Shaping a nanobody against bacterial acyl carrier protein

This site on bacterial acyl carrier protein poses a problem of mixed chemistry. Its helices and loops present methionine and isoleucine side chains among hydroxyl, amide and acidic groups, so a binder has to cover greasy surface without leaving the polar groups deprived of both water and partners.

The target sequence is: MNNLEKLKKAFSESLAIPLEQVTDNLTYNTIPEWDSTAHMILIAELENQFNVMLDTDDIIDMSSVAKAKDILANYEIEFDA

The starting nanobody is: EVQLVESGGGVVQPGGSLRLSCAASGFTGRILRMYWYRQAAGIERELIASILFTGSTKYVDSVKGRFTISRDNSENTMYLQMNSLRAEDTGLYYCAALIDEGGELVLYWGQGTLVTVSS

Predicted starting complex, target first:
């Protein structure tokens, strides 16, 4: 499973939304499924899947799927366009 | 006003143990995650351990097996049990809490407690 597939699966499972809803512009607190509790479950899942410990600034800044890719790139996790 | 108060720092010999505490008060939202950071002189502050509201914990490799983070929800207190301490563990230890305040994630910091590992 490539990194993009891991990312999308983590979002889909942690937020309990269909995989096809996981698009780059999906944004924190714009759907009821992505609230603060679900956000932290998502963060924990991303940390496990990519074996990273996200800094708190990065956790707060991870407000969309697109931003999640940008943030994880700083942790040397590469995604295909 | 949110306050995080660390305690338990001190001077200890290599191989010794310390237990740090962080007491949280004055918050109105939900504490989502609590953290321990440390900062050695001349180095950037380093995240070392976290505990999620579910109780799930995570550690950096340099402290795995030596440090244990825990939380007492009834007292809003987090602990860091530090065993097998080494000189490189010397530093200022901060607690932090990520709190949901009306849908906004806000990070609060304590003032730190000093740990010195010296023979």
């Amino acid at each position: 499973m490539n990194n993009l597939e891991k990312l999308k699966k983590a979002f889909s499972e942690s937020l309990a939304i269909p995989l096809e809803q996981v698009t780059d512009n999906l944004t924190y607190n714009t759907i009821p499924e992505w609230d603060s509790t679900a956000h932290m479950i998502l963060i924990a899942e991303l940390e496990n899947q990519f074996n990273v410990m996200l800094d708190t600034d990065d956790i707060i800044d991870m407000s969309s799927v697109a931003k999640a890719k940008d943030i994880l790139a700083n942790y040397e996790i590469e995604f295909d366009a | 006003e949110v306050q995080l108060v660390e305690s338990g720092g001190g001077v200890v010999q290599p191989g010794g143990s310390l237990r740090l505490s962080c007491a949280a008060s004055g918050f109105t939202g939900r504490i989502l995650r609590m953290y321990w950071y440390r900062q050695a002189a001349g180095i950037e502050r380093e995240l070392i351990a976290s505990i999620l509201f579910t109780g799930s914990t995570k550690y950096v490799d340099s402290v795995k097996g030596r440090f244990t983070i825990s939380r007492d929800n009834s007292e809003n207190t987090m602990y860091l049990q530090m065993n097998s301490l080494r000189a490189e563990d010397t530093g200022l230890y901060y607690c932090a809490a990520l709190i949901d305040e009306g849908g906004e994630l806000v990070l609060y910091w304590g003032q730190g407690t000093l740990v010195t590992v010296s023979s």

Numbering runs sequentially along each chain and follows no antibody scheme. All structures and outcomes here are computed, with nothing measured at the bench. Each candidate is made from the parent sequence, meaning the best design so far, and compared with it.

The first candidate is L98I in CDR3, where leucine rests against target M40 and I60. Computed binding goes up, and this becomes the parent sequence. Isoleucine keeps both partners and adds target I59, while binder Y37 engages target T56 through packing and a hydrogen bond to its backbone, and binder L105 meets target Y28. Branching closer to the backbone probably fits this hydrophobic patch more snugly.

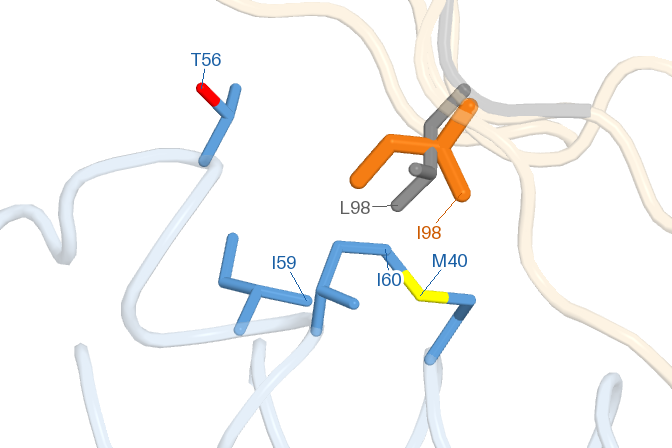
L98I, with the old side chain in gray, the new one in orange, and target M40, T56, I59 and I60 in blue. Each close-up shows one of several predicted models, with close polar atoms joined by dashes; the text counts only contacts that most of the models share.

G103D replaces a CDR3 glycine whose backbone hydrogen-bonds to target Y28. Predicted binding is reduced. The backbone bond now goes to target N29, and binder L105 leaves Y28, suggesting that the loop has shifted to accommodate a side chain.

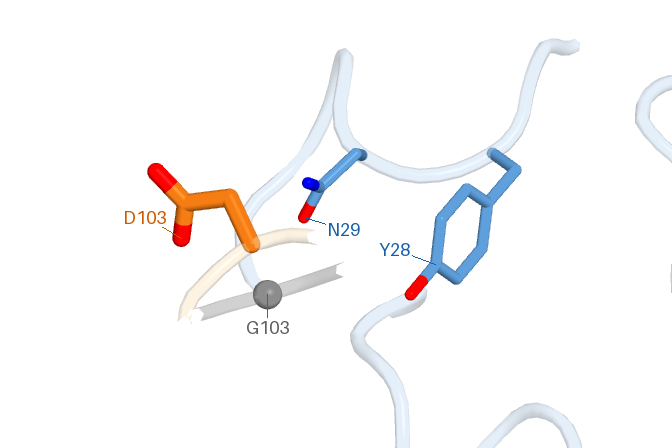
G103D beside target Y28 and N29.

K58R+G103P changes the same glycine along with a CDR2 lysine lying against target E47 and M53. Computed binding goes down. Arginine retains that packing and hydrogen-bonds to target N48, N51 and the backbone of E47 and V52. Proline only grazes target Y28 and N29, and binder L105 again loses Y28. The loop disturbance is a plausible cause, though the pair does not separate the effects.

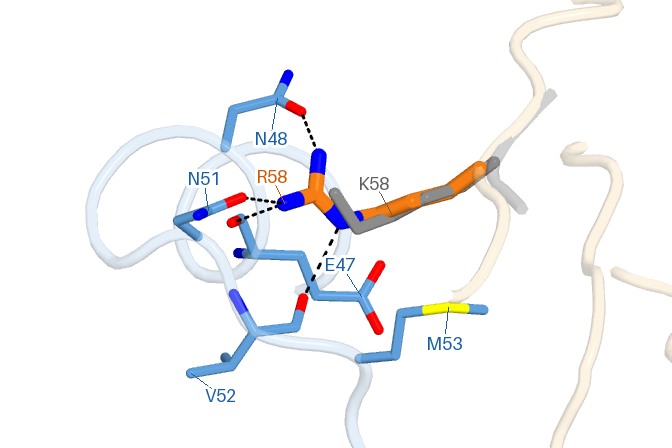
K58R with target E47, N48, N51, V52 and M53.

In L52V+D100L, the original CDR2 leucine touches target M40, and the CDR3 aspartate sits against target S36 and hydrogen-bonds to it. The pair reduces predicted binding. Valine scarcely reaches M40, and the new leucine touches S36 without the hydrogen bond. Binder G103 also loses its bond to target Y28, and binder L105 leaves target Y28 and H39. Extra packing by binder R33 and F53 apparently cannot compensate, and either substitution could be responsible.

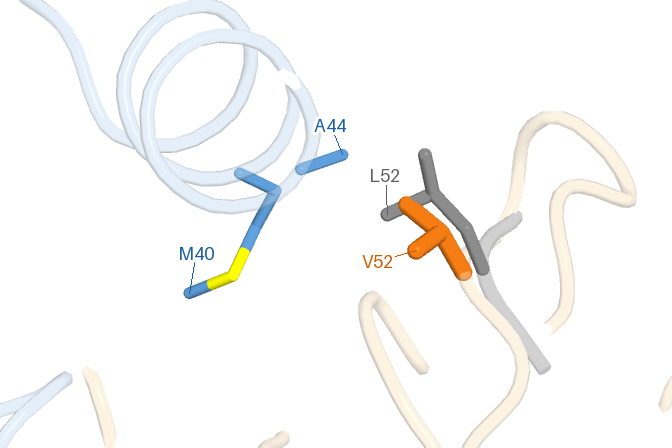
L52V near target M40 and A44.

L32Y alters a CDR1 leucine nestled against target S36 and M40. Computed binding goes down sharply. Tyrosine keeps those contacts and adds hydrogen bonds to target S36 and T37, but binder F53 loses T37 and binder D100 loses S36 altogether. The larger ring seems to make its contacts by displacing neighbours that served the interface better.

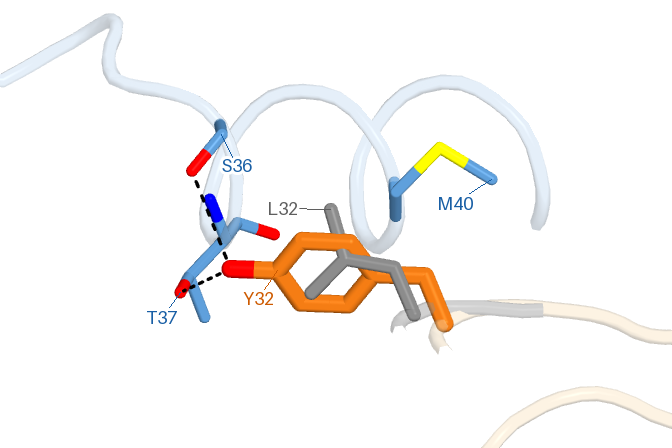
L32Y among target S36, T37 and M40.

G103A adds just a methyl group to the glycine bonded to target Y28. Predicted binding is reduced. Alanine makes no lasting target contact, and binder L105 comes off Y28. That so small an addition matters suggests the loop needs a backbone conformation that glycine adopts most easily.

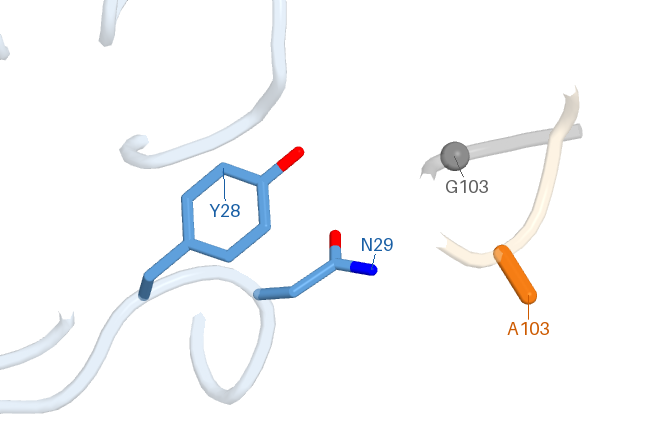
G103A alongside target Y28 and N29.

G103T puts a branched, hydroxyl-bearing side chain at that same contact with target Y28. Here computed binding goes down, with threonine finding no stable partner and binder L105 losing Y28. Charged, small and polar replacements all share that loss, which points toward loop geometry as the constraint.

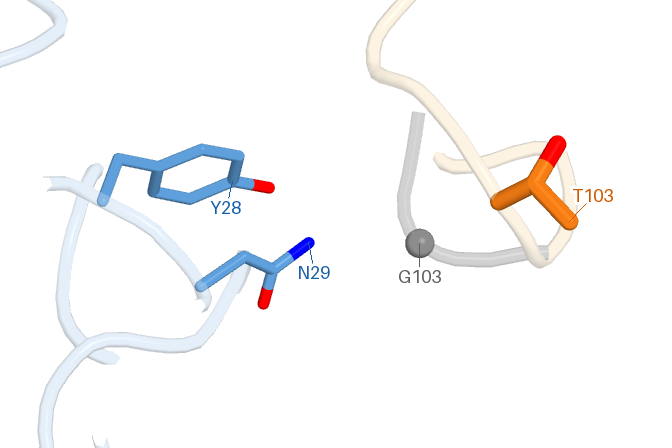
G103T next to target Y28 and N29.

Y35T+F53V replaces a CDR1 tyrosine resting on target T56 and a CDR2 phenylalanine covering target T37 and I41. Predicted binding is reduced for this pair. Threonine hardly reaches T56, valine has no persistent contact, and binder R33 and L52 both leave target M40, with R33 turning to target L54, T56 and I59. Removing both rings probably leaves the interface underfilled, though their shares cannot be assigned.

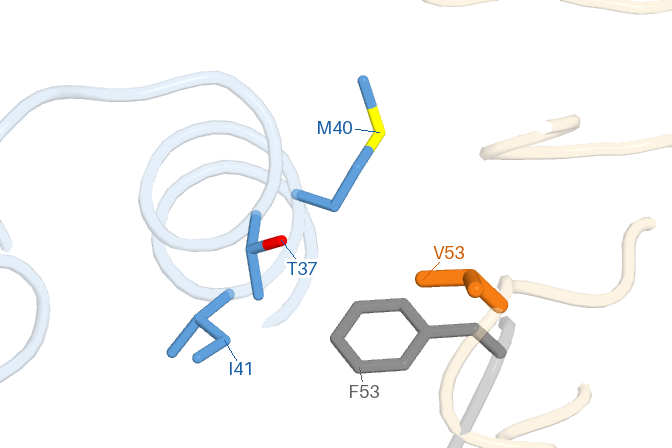
F53V with target T37, M40 and I41.

D100T exchanges the CDR3 aspartate that both presses against and hydrogen-bonds to target S36. Computed binding goes down. Threonine preserves a hydrogen bond but loses the packing, so the shape or charge of the carboxylate may matter beyond simply offering serine a polar partner.

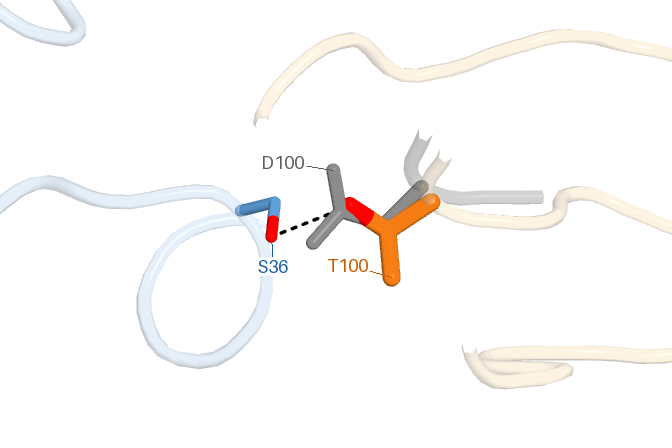
D100T beside target S36.

L52Y places an aromatic ring where the CDR2 leucine meets target M40. The substitution reduces predicted binding. Tyrosine touches M40 and target A44 and hydrogen-bonds to the A44 backbone and target E47, yet binder F53 loses target I41 and binder I98 loses M40. As at binder position 32, added bulk appears to unsettle the surrounding hydrophobic fit.

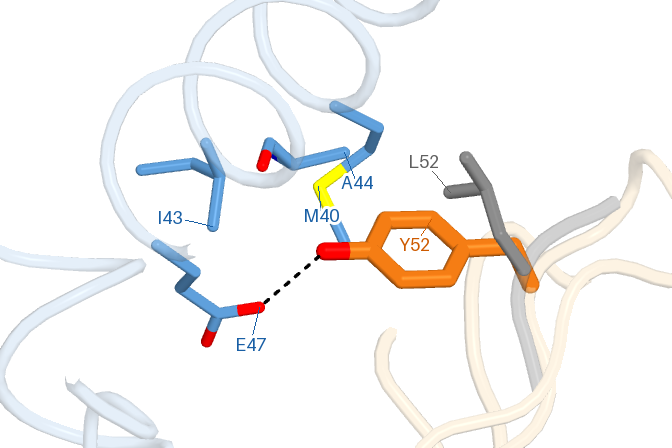
L52Y among target M40, I43, A44 and E47.

F53L swaps the ring over target T37 and I41 for an aliphatic side chain. Predicted binding is greatly reduced. Leucine holds no steady contact, and binder R33 and L52 lose target M40, just as in the valine-containing pair. The ring likely supplies a reach and flat surface that also steady its neighbours. The contacts do not explain why this candidate suffers more than that pair.

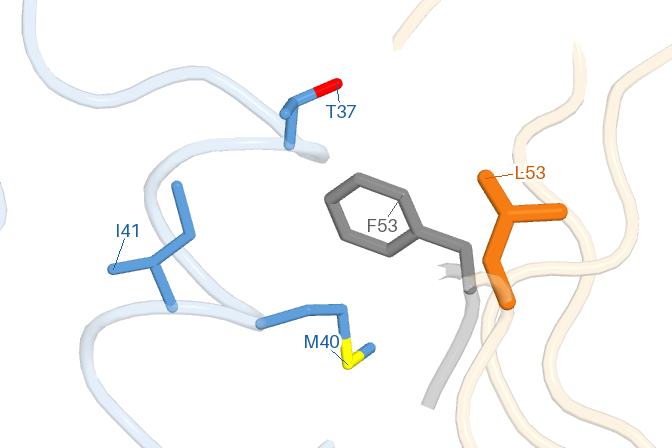
F53L near target T37, M40 and I41.

Y59R changes a CDR2 tyrosine that only brushes target M53. Predicted binding is essentially unchanged, and the parent sequence stays. Arginine is just as marginal a contact, presumably because this position lies at the rim.

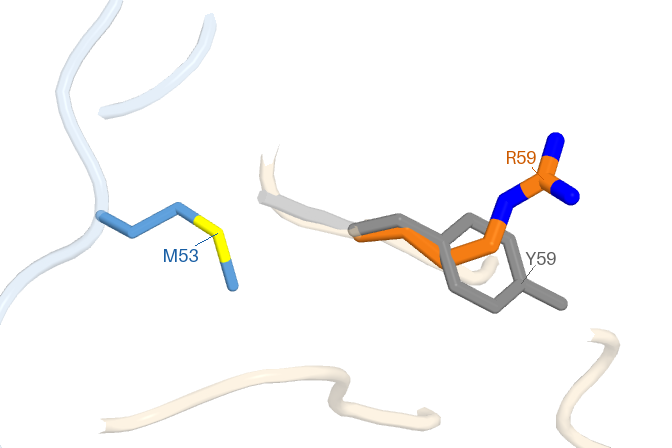
Binder Y59R beside target M53.

Y59I puts a branched hydrophobic residue at the same glancing contact with target M53. Computed binding holds about level, and tyrosine is retained. Isoleucine also just skims M53, supporting the idea that this side chain contributes little.

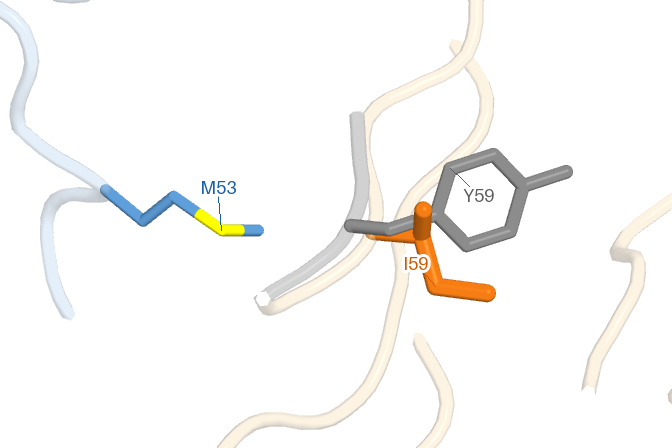
Binder Y59I beside target M53.

Y35H substitutes a smaller ring for the CDR1 tyrosine on target T56. Predicted binding is improved, and the parent sequence now carries L98I+Y35H. Histidine keeps the T56 contact, while binder R33 gains target I59 and binder F53 and L105 both gain target M40. A compact ring may let the surfaces settle closer while still reaching T56, which threonine scarcely did.

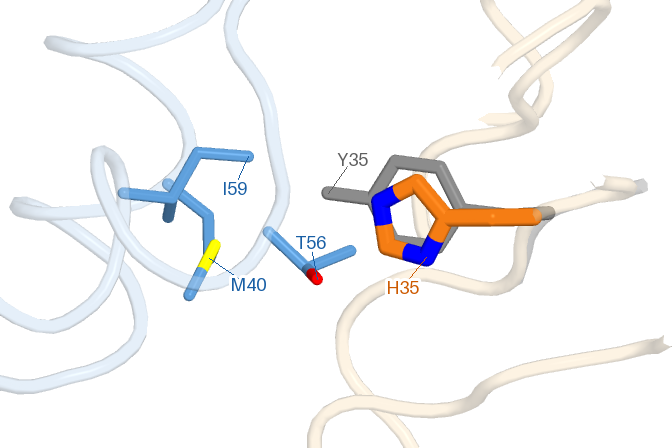
Y35H with target M40, T56 and I59.

H35Y+K58R restores tyrosine where histidine touches target T56 and replaces the lysine against target E47 and M53. Computed binding goes down. Tyrosine contacts target T56 and I59, and arginine forms its earlier hydrogen bonds, but the packing that binder R33, F53 and L105 gained with histidine disappears. The reversal is the likely cost, and arginine does not make up for it.

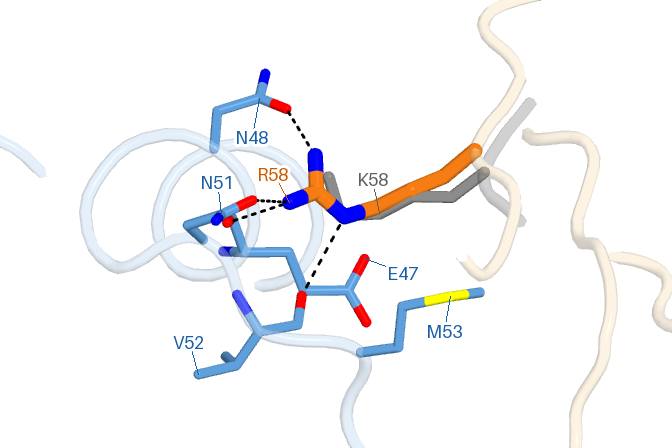
K58R, from H35Y+K58R, facing target E47, N48, N51, V52 and M53.

R33S+K58R pairs that lysine substitution with a change to the CDR1 arginine, which lies against target M40 and I59 and forms a salt bridge with target E47. Computed binding goes up, and both substitutions enter the parent sequence. Serine barely reaches M40, while binder R58 keeps the lysine's packing and hydrogen-bonds to target N51 and the backbone of E47 and V52. Binder R30 gains a hydrogen bond to target T37, binder L52 reaches target A44, and binder T54 takes over target I41 from F53. Some packing is lost, including binder I98 on M40. Removing a long side chain may let the loops reseat enough to outweigh the salt bridge, but this pair alone cannot assign the credit.

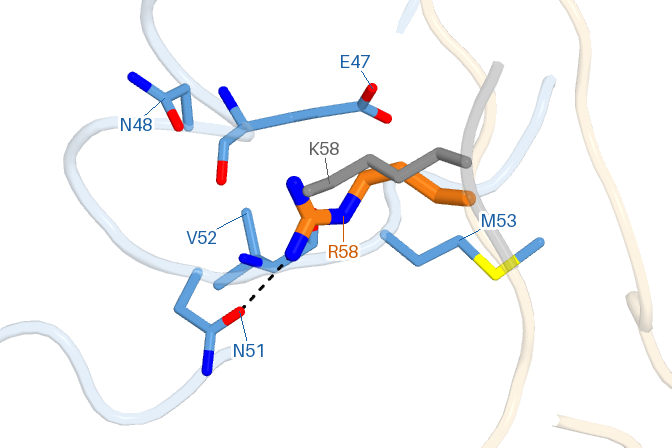
K58R, from R33S+K58R, facing target E47, N48, N51, V52 and M53.

R58K returns lysine to the position where arginine lies on target E47 and M53 and bonds to N51 and nearby backbone. Predicted binding is about the same, so the parent sequence keeps arginine. Lysine retains the packing and hydrogen-bonds to target N48 instead. Since either residue serves alongside binder S33, the preceding gain most likely comes from R33S.

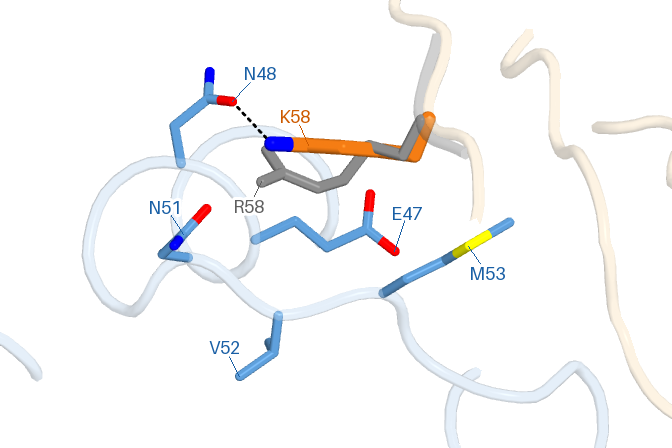
R58K with target E47, N48, N51, V52 and M53.

The best design overall is R33S+Y35H+K58R+L98I, with a confidently modelled interface and predicted binding greatly improved over the start.

Its sequence is: EVQLVESGGGVVQPGGSLRLSCAASGFTGRILSMHWYRQAAGIERELIASILFTGSTRYVDSVKGRFTISRDNSENTMYLQMNSLRAEDTGLYYCAAIIDEGGELVLYWGQGTLVTVSS

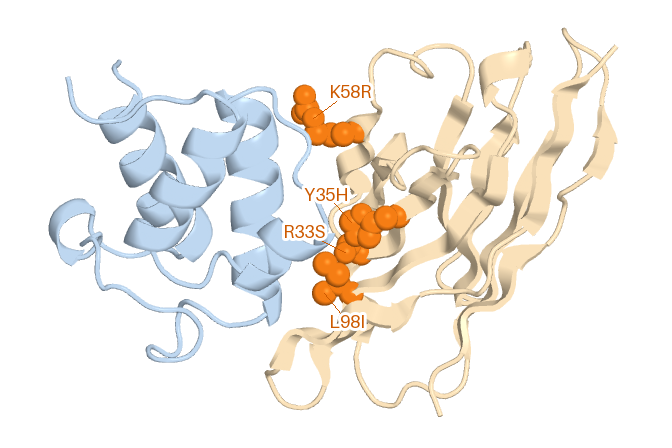
The whole final complex, with the target in pale blue, the binder in pale orange, and side chains that differ from the start as orange spheres.

The predictions favor a binder that fits closely over target M40 and the surrounding isoleucines. On the binder, that means leucines at 32 and 52, phenylalanine at 53, and isoleucine at 98 against target I59 and I60. They also favor a small serine at 33 and a compact histidine ring at 35, which joins framework Y37 on target T56. In CDR3, aspartate at 100 suits target S36, and glycine at 103 preserves the backbone bond to target Y28 and the packing of binder L105. Binder position 58 accepts lysine or arginine in the final setting, and 59 tolerates quite different side chains.

The changes to avoid, by these predictions, are tyrosine at binder position 32 or 52, loss of the ring at 53, replacement of the aspartate at 100, and a side chain at 103. On this surface, a new hydrogen bond appears to be worth less than the neighbouring packing it can disturb.